# Reading a nanobody interface, edit by edit

The starting design is a 123-residue nanobody modelled against trafficking protein particle complex subunit 2 from Rhodophyta. All structures and binding effects here are computed estimates, which only experiments could confirm.

Starting nanobody: QLQLVESGGGLVQPGGSLRLSCEASGFTFDDYAMGWYRQAPGKQRELVAYIDVYYNIGYADSVKGRFTISRDNAKNTVYLQMNSLRPEDTAIYYCAKSSERWQIPTEGSFDYWGKGTPVTVSS

Target: MPTLAIVSPNDRPVFEATFPQAFAGKHVVVEQLVLHSSLDMVDEKMWDTRDMYLRVVDRYHDQSISAFVTPSNYRFLLLHDTGEEDGIKHFFTDLHDLFIKATLNPLYVESEPIRSTSFHDKVMLLARKYL

Folding the sequences together gives this model.
């Protein structure tokens, strides 16, 4: 199951999700720990390109970690086994648009969770569409 | 003082519906995952549903498609809408709070429970 994290410049998780949503007994914390462990690889790869989409930056067993870095240094991390680069790029691009709208809200506090049902539900729809 | 107060339980016929509410106080409600557990007679307490700070939601297989969890951060309240109730749903239902702020919930993540509200599904 694809697993997403959005991580602030301070390495704080502002959004976390699994697609489809996890059930009791199937919710696994390990995937989020794996995503966070890849931040060093993301930071290294950012120096190699001007593109926000960094493609695959790390691997965990038979899964890939793809990354996208915003101009404000928020990192989008996706753990997956699909290999569908165009779908993942579209997902991150549209996620970035949603992220901008959510974080430009004057009530949003930097590095805090995005506490929005609207954002959550739209992210789920994006994942269904592209992942 | 940390409190979780459940309400909305009662006696209902099979196929019926109930809506449970849990009002929270004594902590920053918005920062914690919330869940519902149940304990049937002679059984261990089990996680039924959770909702985290990002609005991720999980359900036990036995209730998926019939129960819906939601939260209202403005009212410090978490809800459990229970539809298509069955006799095996008979239990005491407990509201639960996660132990850590912004925690990814698992079955072991919840460390505080209310006193519970009884639900009986019977002819």
């Amino acid at each position: 199951m694809p697993t997403l994290a959005i991580v602030s410049p301070n390495d704080r998780p502002v959004f976390e999700a699994t697609f489809p949503q996890a059930f009791a007994g199937k919710h696994v914390v390990v995937e989020q720990l794996v995503l966070h462990s890849s931040l060093d690889m993301v930071d290294e790869k950012m120096w190699d390109t001007r593109d926000m989409y960094l493609r695959v930056v790390d691997r965990y067993h038979d899964q890939s970690i793809s990354a996208f870095v915003t101009p404000s240094n928020y990192r989008f991390l996706l753990l997956h086994d699909t290999g569908e680069e165009d779908g993942i790029k579209h997902f991150f691009t549209d996620l970035h648009d949603l992220f901008i709208k959510a974080t430009l809200n004057p009530l949003y506090v930097e590095s805090e969770p995005i506490r929005s049902t609207s954002f959550h539900d739209k992210v789920m729809l994006l994942a269904r569409k592209y992942l | 003082q940390l409190q979780l107060v459940e309400s909305g339980g009662g006696l209902v016929q099979p196929g019926g519906s109930l809506r449970l509410s849990c009002e929270a106080s004594g902590f920053t409600f918005d920062d914690y995952a919330m869940g519902w557990y149940r304990q049937a007679p002679g059984k261990q307490r089990e996680l039924v549903a959770y909702i985290d700070v990002y609005y991720n939601i999980g359900y036990a297989d036995s209730v998926k498609g019939r129960f819906t969890i939601s939260r209202d951060n403005a009212k410090n309240t978490v809800y459990l809408q229970m539809n298509s109730l069955r006799p095996e749903d008979t239990a005491i239902y407990y509201c639960a709070k996660s132990s850590e702020r912004w925690q990814i919930p698992t079955e072991g993540s919840f460390d505080y429970w209310g006193k519970g509200t009884p639900v009986t599904v019977s002819s």

Residues are numbered sequentially along each chain, without an antibody scheme. In the nanobody's CDR1 loop, Asp30 and Asp31 meet target Arg115. CDR2 lies across the target strand from Val14 to Ala17, neighbouring loops and the helix bearing His120. In CDR3, Trp102 rests near target Pro113, and Ile104 against target Glu16 and Gln32. Each mutant is compared with its parent, the best design so far.

## 1. Position 50

The edit puts phenylalanine in place of Tyr50, which hydrogen-bonds to the backbone of target Ala22. Predicted affinity is about the same, and the parent stays. Phe50 leans on target Ala24 instead, suggesting that the hydroxyl's bond is dispensable.

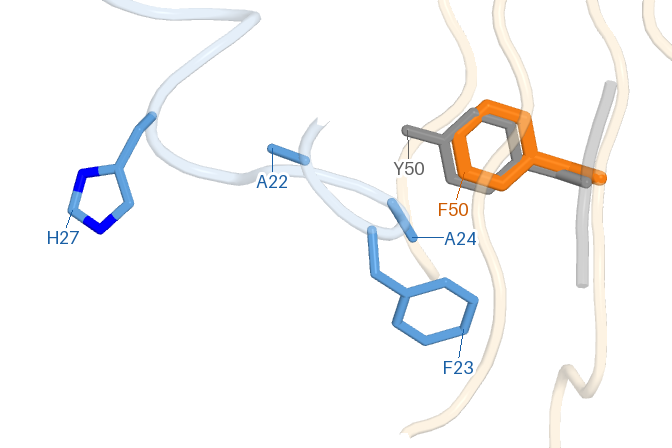
Phenylalanine (orange) in place of Tyr50 (gray), with target Ala22, Phe23, Ala24 and His27 in blue. Only one of the repeated predictions is pictured each time, with dashes for its possible hydrogen bonds; some don't hold up in repeat predictions, and the text doesn't count them.

## 2. Positions 55, 102 and 106

This mutant has glycine in place of Tyr55, tyrosine in place of Trp102 and aspartate in place of Thr106. Tyr55 covers target Arg115, Thr117 and His120; Trp102 meets target Arg12, Glu112 and Pro113; Thr106 grazes target Val29. The modelled interface deteriorates sharply, and the edits are dropped. No reliable pose emerges. Losing the Tyr55 ring is a plausible cause, though the edits are not separated here.

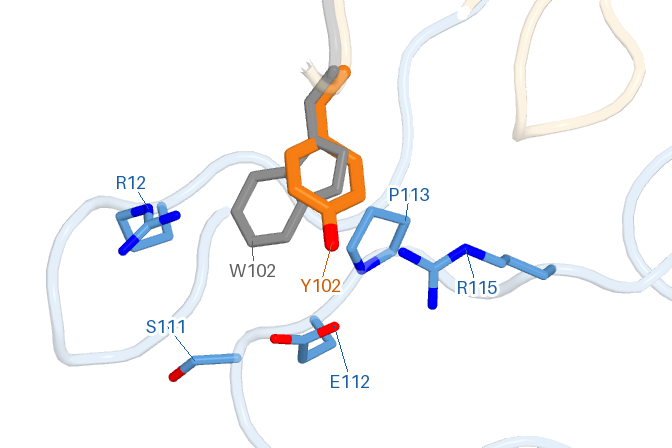
Tyrosine in place of Trp102, overlaid on the parent's pose near target Arg12, Glu112 and Pro113.

## 3. Position 54

Valine goes in place of Tyr54, which lies on target Val14, Phe15, Glu16 and Pro113 and hydrogen-bonds to the target backbone at Pro13. The mutant is expected to be a far weaker binder and is set aside. Its placement is uncertain, but valine is probably too short to span both strand and loop.

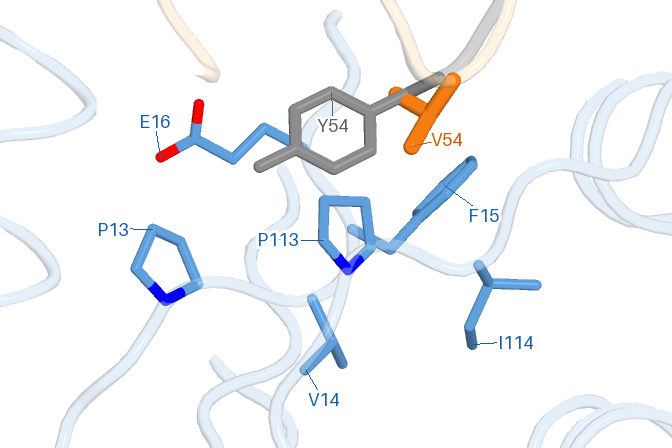
Valine in place of Tyr54, overlaid on the parent's pose beside target Val14, Phe15, Glu16 and Pro113.

## 4. Positions 54, 57 and 102

Leucine in place of Tyr54 comes with alanine in place of Ile57 and histidine in place of Trp102. Both old rings touch target Pro113, while the Ile57 backbone hydrogen-bonds to target Gln21. Predicted affinity is much lower, so the parent remains. There is no dependable pose, although mutant 3 suggests that losing Tyr54 could be enough.

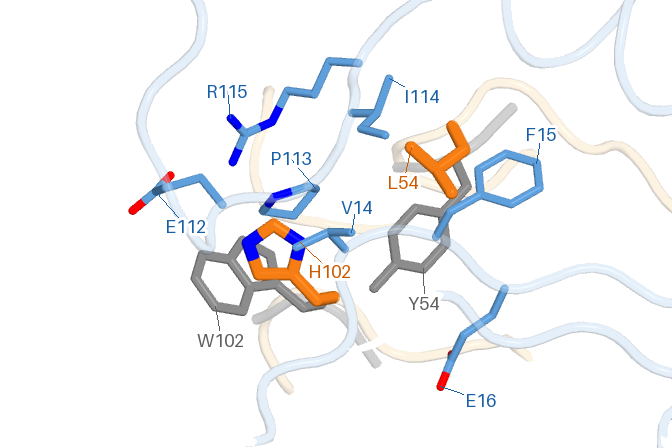
Leucine in place of Tyr54 and histidine in place of Trp102, on the parent's pose near target Phe15 and Pro113.

## 5. Position 102

Tyrosine in place of Trp102 now comes alone, changing the ring that meets target Arg12, Glu112 and Pro113. The edit is predicted to improve binding and is carried forward. Tyr102 keeps only the packing against target Pro113. Aromatic rings pair well with proline, and the smaller one may fit more easily, but the contacts do not explain the gain. Mutant 2's decline thus probably stems from its other edits.

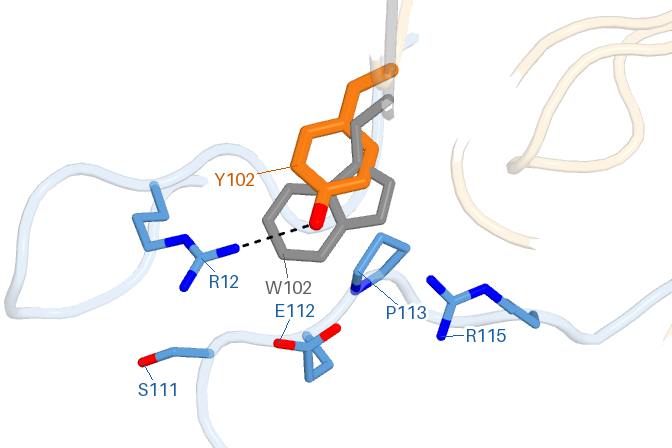
Tyrosine in place of Trp102, with target Arg12, Glu112 and Pro113.

## 6. Position 31

Here glutamate stands in place of Asp31, which forms a salt bridge with target Arg115 and sits near the like-charged target Glu112. The modelled interface deteriorates badly, and Asp31 stays. The mutant cannot be placed with confidence. Since the charge is unchanged, the extra length may misposition the carboxylate.

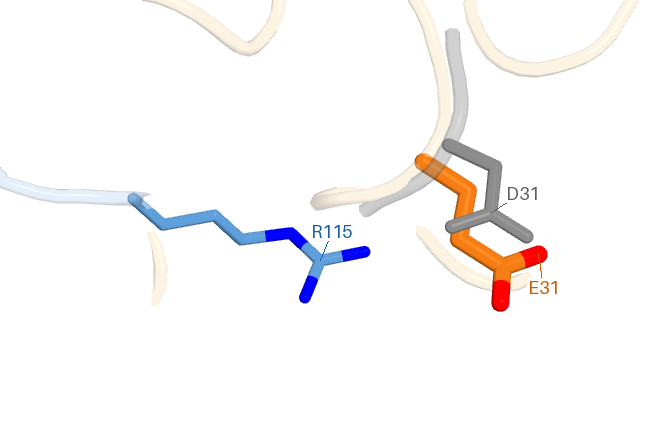
Glutamate in place of Asp31, beside target Arg115.

## 7. Position 31

Asparagine in place of Asp31 removes the charge facing target Arg115 and Glu112. Predicted affinity holds roughly steady, and the parent is retained. Asn31 hydrogen-bonds to target Arg115, and relief from repulsion may offset the lost salt bridge. Taken with mutant 6, this suggests that length matters more than charge here.

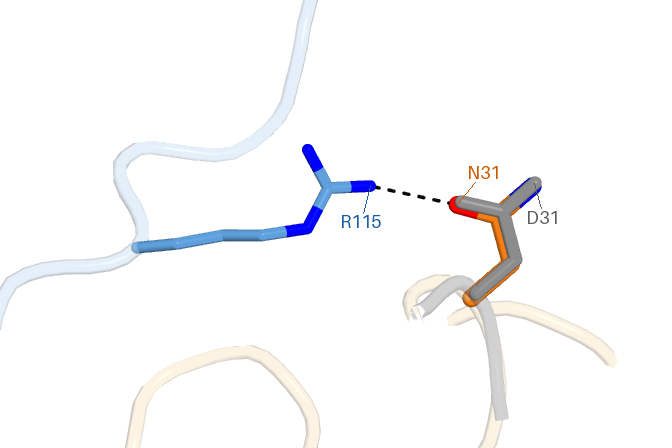
Asparagine in place of Asp31, beside target Arg115.

## 8. Position 56

The edit is leucine in place of Asn56, which hydrogen-bonds to the target's Glu16 backbone, Gln21 and His120. It is predicted to impair binding severely and is not kept. No trustworthy pose results. Leucine is similar in size to asparagine but has no polar group, so it probably leaves those partners unsatisfied.

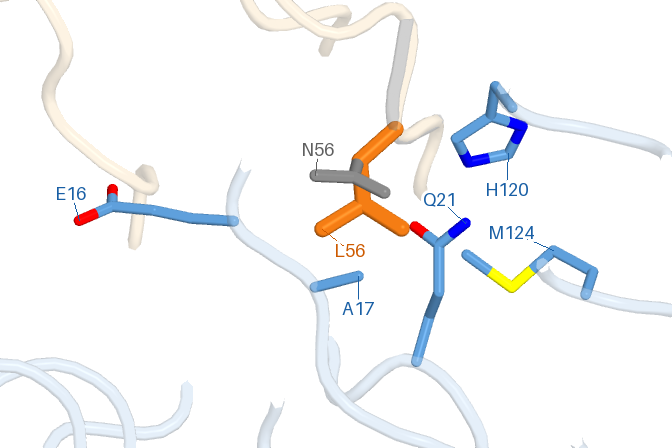
Leucine in place of Asn56, on the parent's pose among target Glu16, Gln21 and His120.

## 9. Positions 56, 59 and 101

This mutant carries threonine in place of Asn56, asparagine in place of Tyr59 and tyrosine in place of Arg101. Asn56 makes the bonds just described, Tyr59 brushes target Phe23, and Arg101 has no consistent target partner. A much weaker binder is expected, and the parent stands. The pose is unresolved; threonine may not reach asparagine's partners, but the other edits could also contribute.

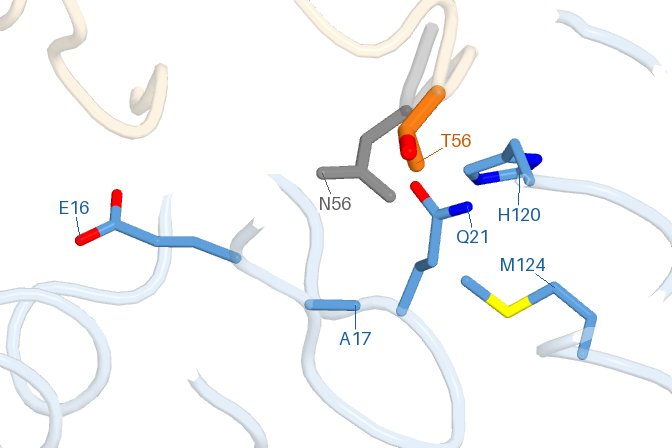
Threonine in place of Asn56, on the parent's pose among target Glu16, Gln21 and His120.

## 10. Position 53

Isoleucine goes in place of Val53, which only skims target Pro113 and Arg115. The modelled interface improves, making this the new parent. Ile53 settles against target Pro113, its extra carbon probably filling a gap. Elsewhere, binder Asn56 gains packing with target Ala17, and binder Asp31 no longer sits close to target Glu112.

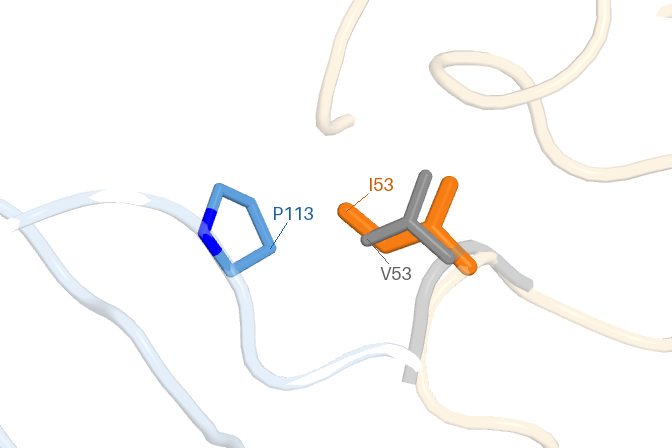
Isoleucine in place of Val53, beside target Pro113.

## 11. Positions 31, 106 and 107

Serine in place of Asp31 joins alanine in place of Thr106 and phenylalanine in place of Glu107. Asp31 pairs with target Arg115, while the other two lightly touch the target around Ala24. Predicted affinity is far lower, and none of the edits is kept. Without a credible pose the cause is unclear, especially as mutant 7 tolerates losing the salt bridge.

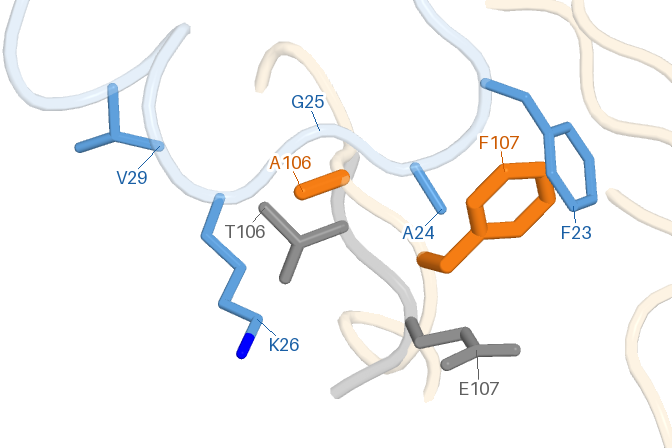
Alanine in place of Thr106 and phenylalanine in place of Glu107, on the parent's pose near target Ala24, Lys26 and Val29.

## 12. Positions 30, 57 and 58

The edits are glutamine in place of Asp30, arginine in place of Ile57 and leucine in place of Gly58. The backbones of Asp30 and Ile57 hydrogen-bond to target Arg115 and Gln21 respectively, and Gly58 grazes target Gln21 and Phe23. This mutant is expected to be a stronger binder and becomes the parent.

Gln30 preserves the old contacts. Arg57 trades the backbone bond for glancing contacts that include target Asp121, and Leu58 brushes target Ala24 and Gly25. Binder Leu47 and Tyr50 leave target Phe23, and Tyr50 loses its bond to target Ala22. Arginine's attraction to the nearby aspartate might help, but the contacts do not clearly explain the gain or single out an edit.

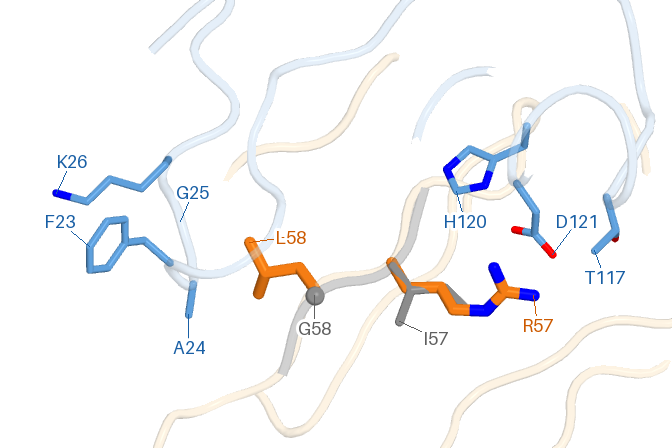
Arginine in place of Ile57 and leucine in place of Gly58, with target Ala24, Gly25, His120 and Asp121.

## 13. Position 52

Tyrosine is put in place of Asp52, which makes no lasting contact with the target. The modelled interface deteriorates greatly, so Asp52 remains. No reliable pose is available to explain this. The bulky ring may crowd the interface, or the aspartate may help shape CDR2.

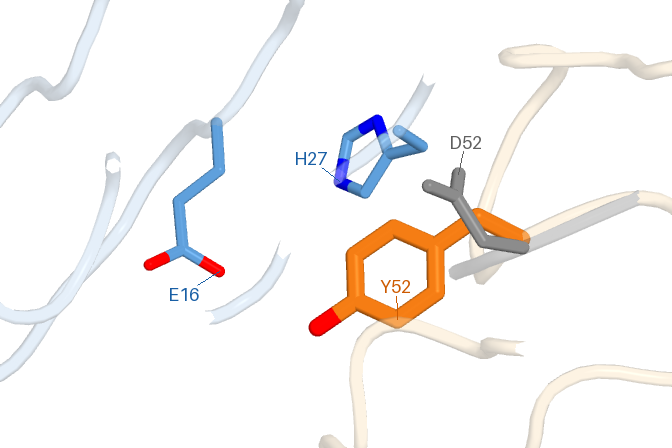
Tyrosine in place of Asp52, on the parent's pose near target Glu16 and His27.

## 14. Position 55

This mutant has leucine in place of Tyr55, which lies along target Arg115, Ser116, Thr117 and His120. Predicted affinity is lower, and the tyrosine stays. Leu55 still meets target Thr117 and His120 and keeps the backbone hydrogen bond to the latter. The likely cost is the lost packing on target Arg115 and Ser116, which the broader ring can reach.

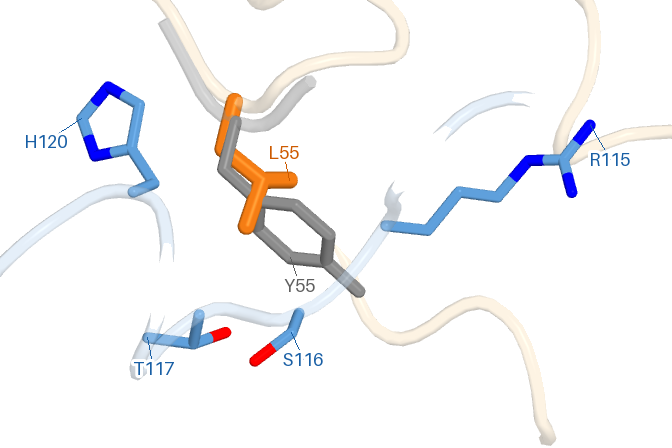
Leucine in place of Tyr55, with target Arg115, Ser116, Thr117 and His120.

## 15. Positions 30, 57 and 58

Serine in place of Gln30 accompanies isoleucine in place of Arg57 and glycine in place of Leu58. Gln30 holds target Arg115, while Arg57 and Leu58 skim the target around Asp121 and Ala24. The combination is predicted to impair binding and is dropped. Ser30 keeps the same contacts, and the bonds and packing lost in mutant 12 return, so extra contacts need not mean higher predicted affinity. The individual effects remain entangled.

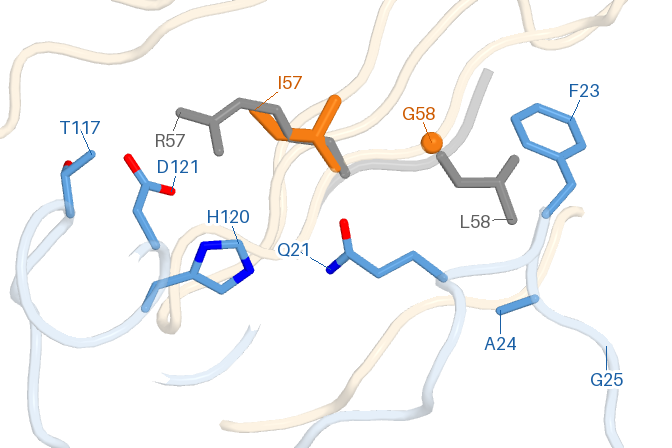
Isoleucine in place of Arg57 and glycine in place of Leu58, with target Gln21, Phe23 and Asp121.

## 16. Position 56

Tyrosine goes in place of Asn56, which rests on target Ala17 and hydrogen-bonds to target Glu16, Gln21 and His120. A far weaker binder is expected, leaving the parent unchanged. Tyr56 lies against target Gln21, His120 and Met124 and bonds to the target's Ala22 backbone. Despite some new packing nearby, asparagine's bonds vanish and binder Tyr55 loses hold of target His120. The ring probably wedges this part of the interface apart.

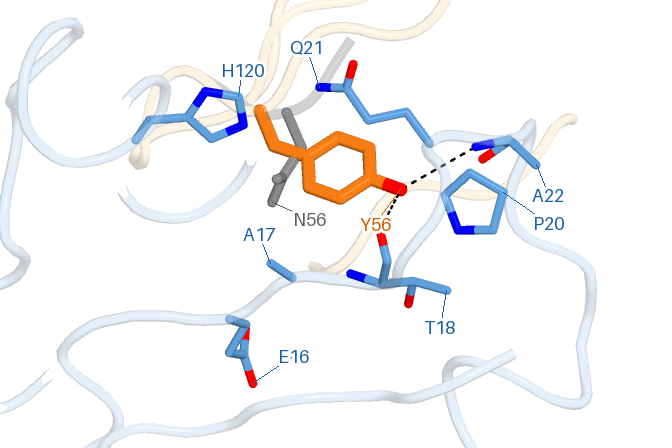
Tyrosine in place of Asn56, with target Glu16, Gln21, Ala22 and His120.

## 17. Position 54

The edit puts asparagine in place of Tyr54, which covers target Val14, Phe15, Glu16 and Pro113. Predicted affinity is much lower, and the parent is kept. The mutant's position is uncertain, but like valine, asparagine probably lacks the surface to cover this patch.

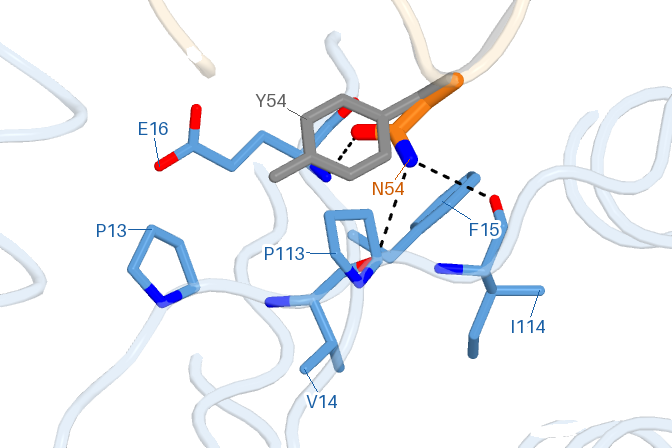
Asparagine in place of Tyr54, with target Val14, Phe15, Glu16 and Pro113.

## What the predictions favor

The best design is mutant 12, with far higher predicted affinity than the start and an interface modelled with moderate confidence. It carries Gln30, Ile53, Arg57, Leu58 and Tyr102.

Final nanobody: QLQLVESGGGLVQPGGSLRLSCEASGFTFQDYAMGWYRQAPGKQRELVAYIDIYYNRLYADSVKGRFTISRDNAKNTVYLQMNSLRPEDTAIYYCAKSSERYQIPTEGSFDYWGKGTPVTVSS

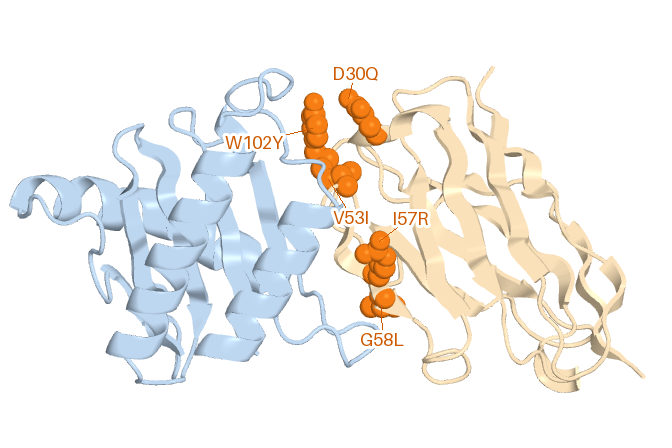
The whole final complex, with the target pale blue, the binder pale orange and side chains that differ from the start as orange spheres.

The predictions favor an interface centred on the binder's CDR2. They call for a broad ring at 54 over the target strand, another at 55 along target Arg115 to His120, and a compact amide at 56 linking target Glu16, Gln21 and His120. Around target Pro113, they prefer isoleucine to valine at binder position 53 and tyrosine to tryptophan at 102. Facing target Arg115, either aspartate or asparagine serves at binder position 31. The binder's Gln30, Arg57 and Leu58 are supported only as a set.

The binder edits to avoid, on these predictions, are smaller side chains at 54 or 55, a nonpolar or bulky one at 56, the longer glutamate at 31, and a large ring at 52, even though Asp52 has no steady partner on the target.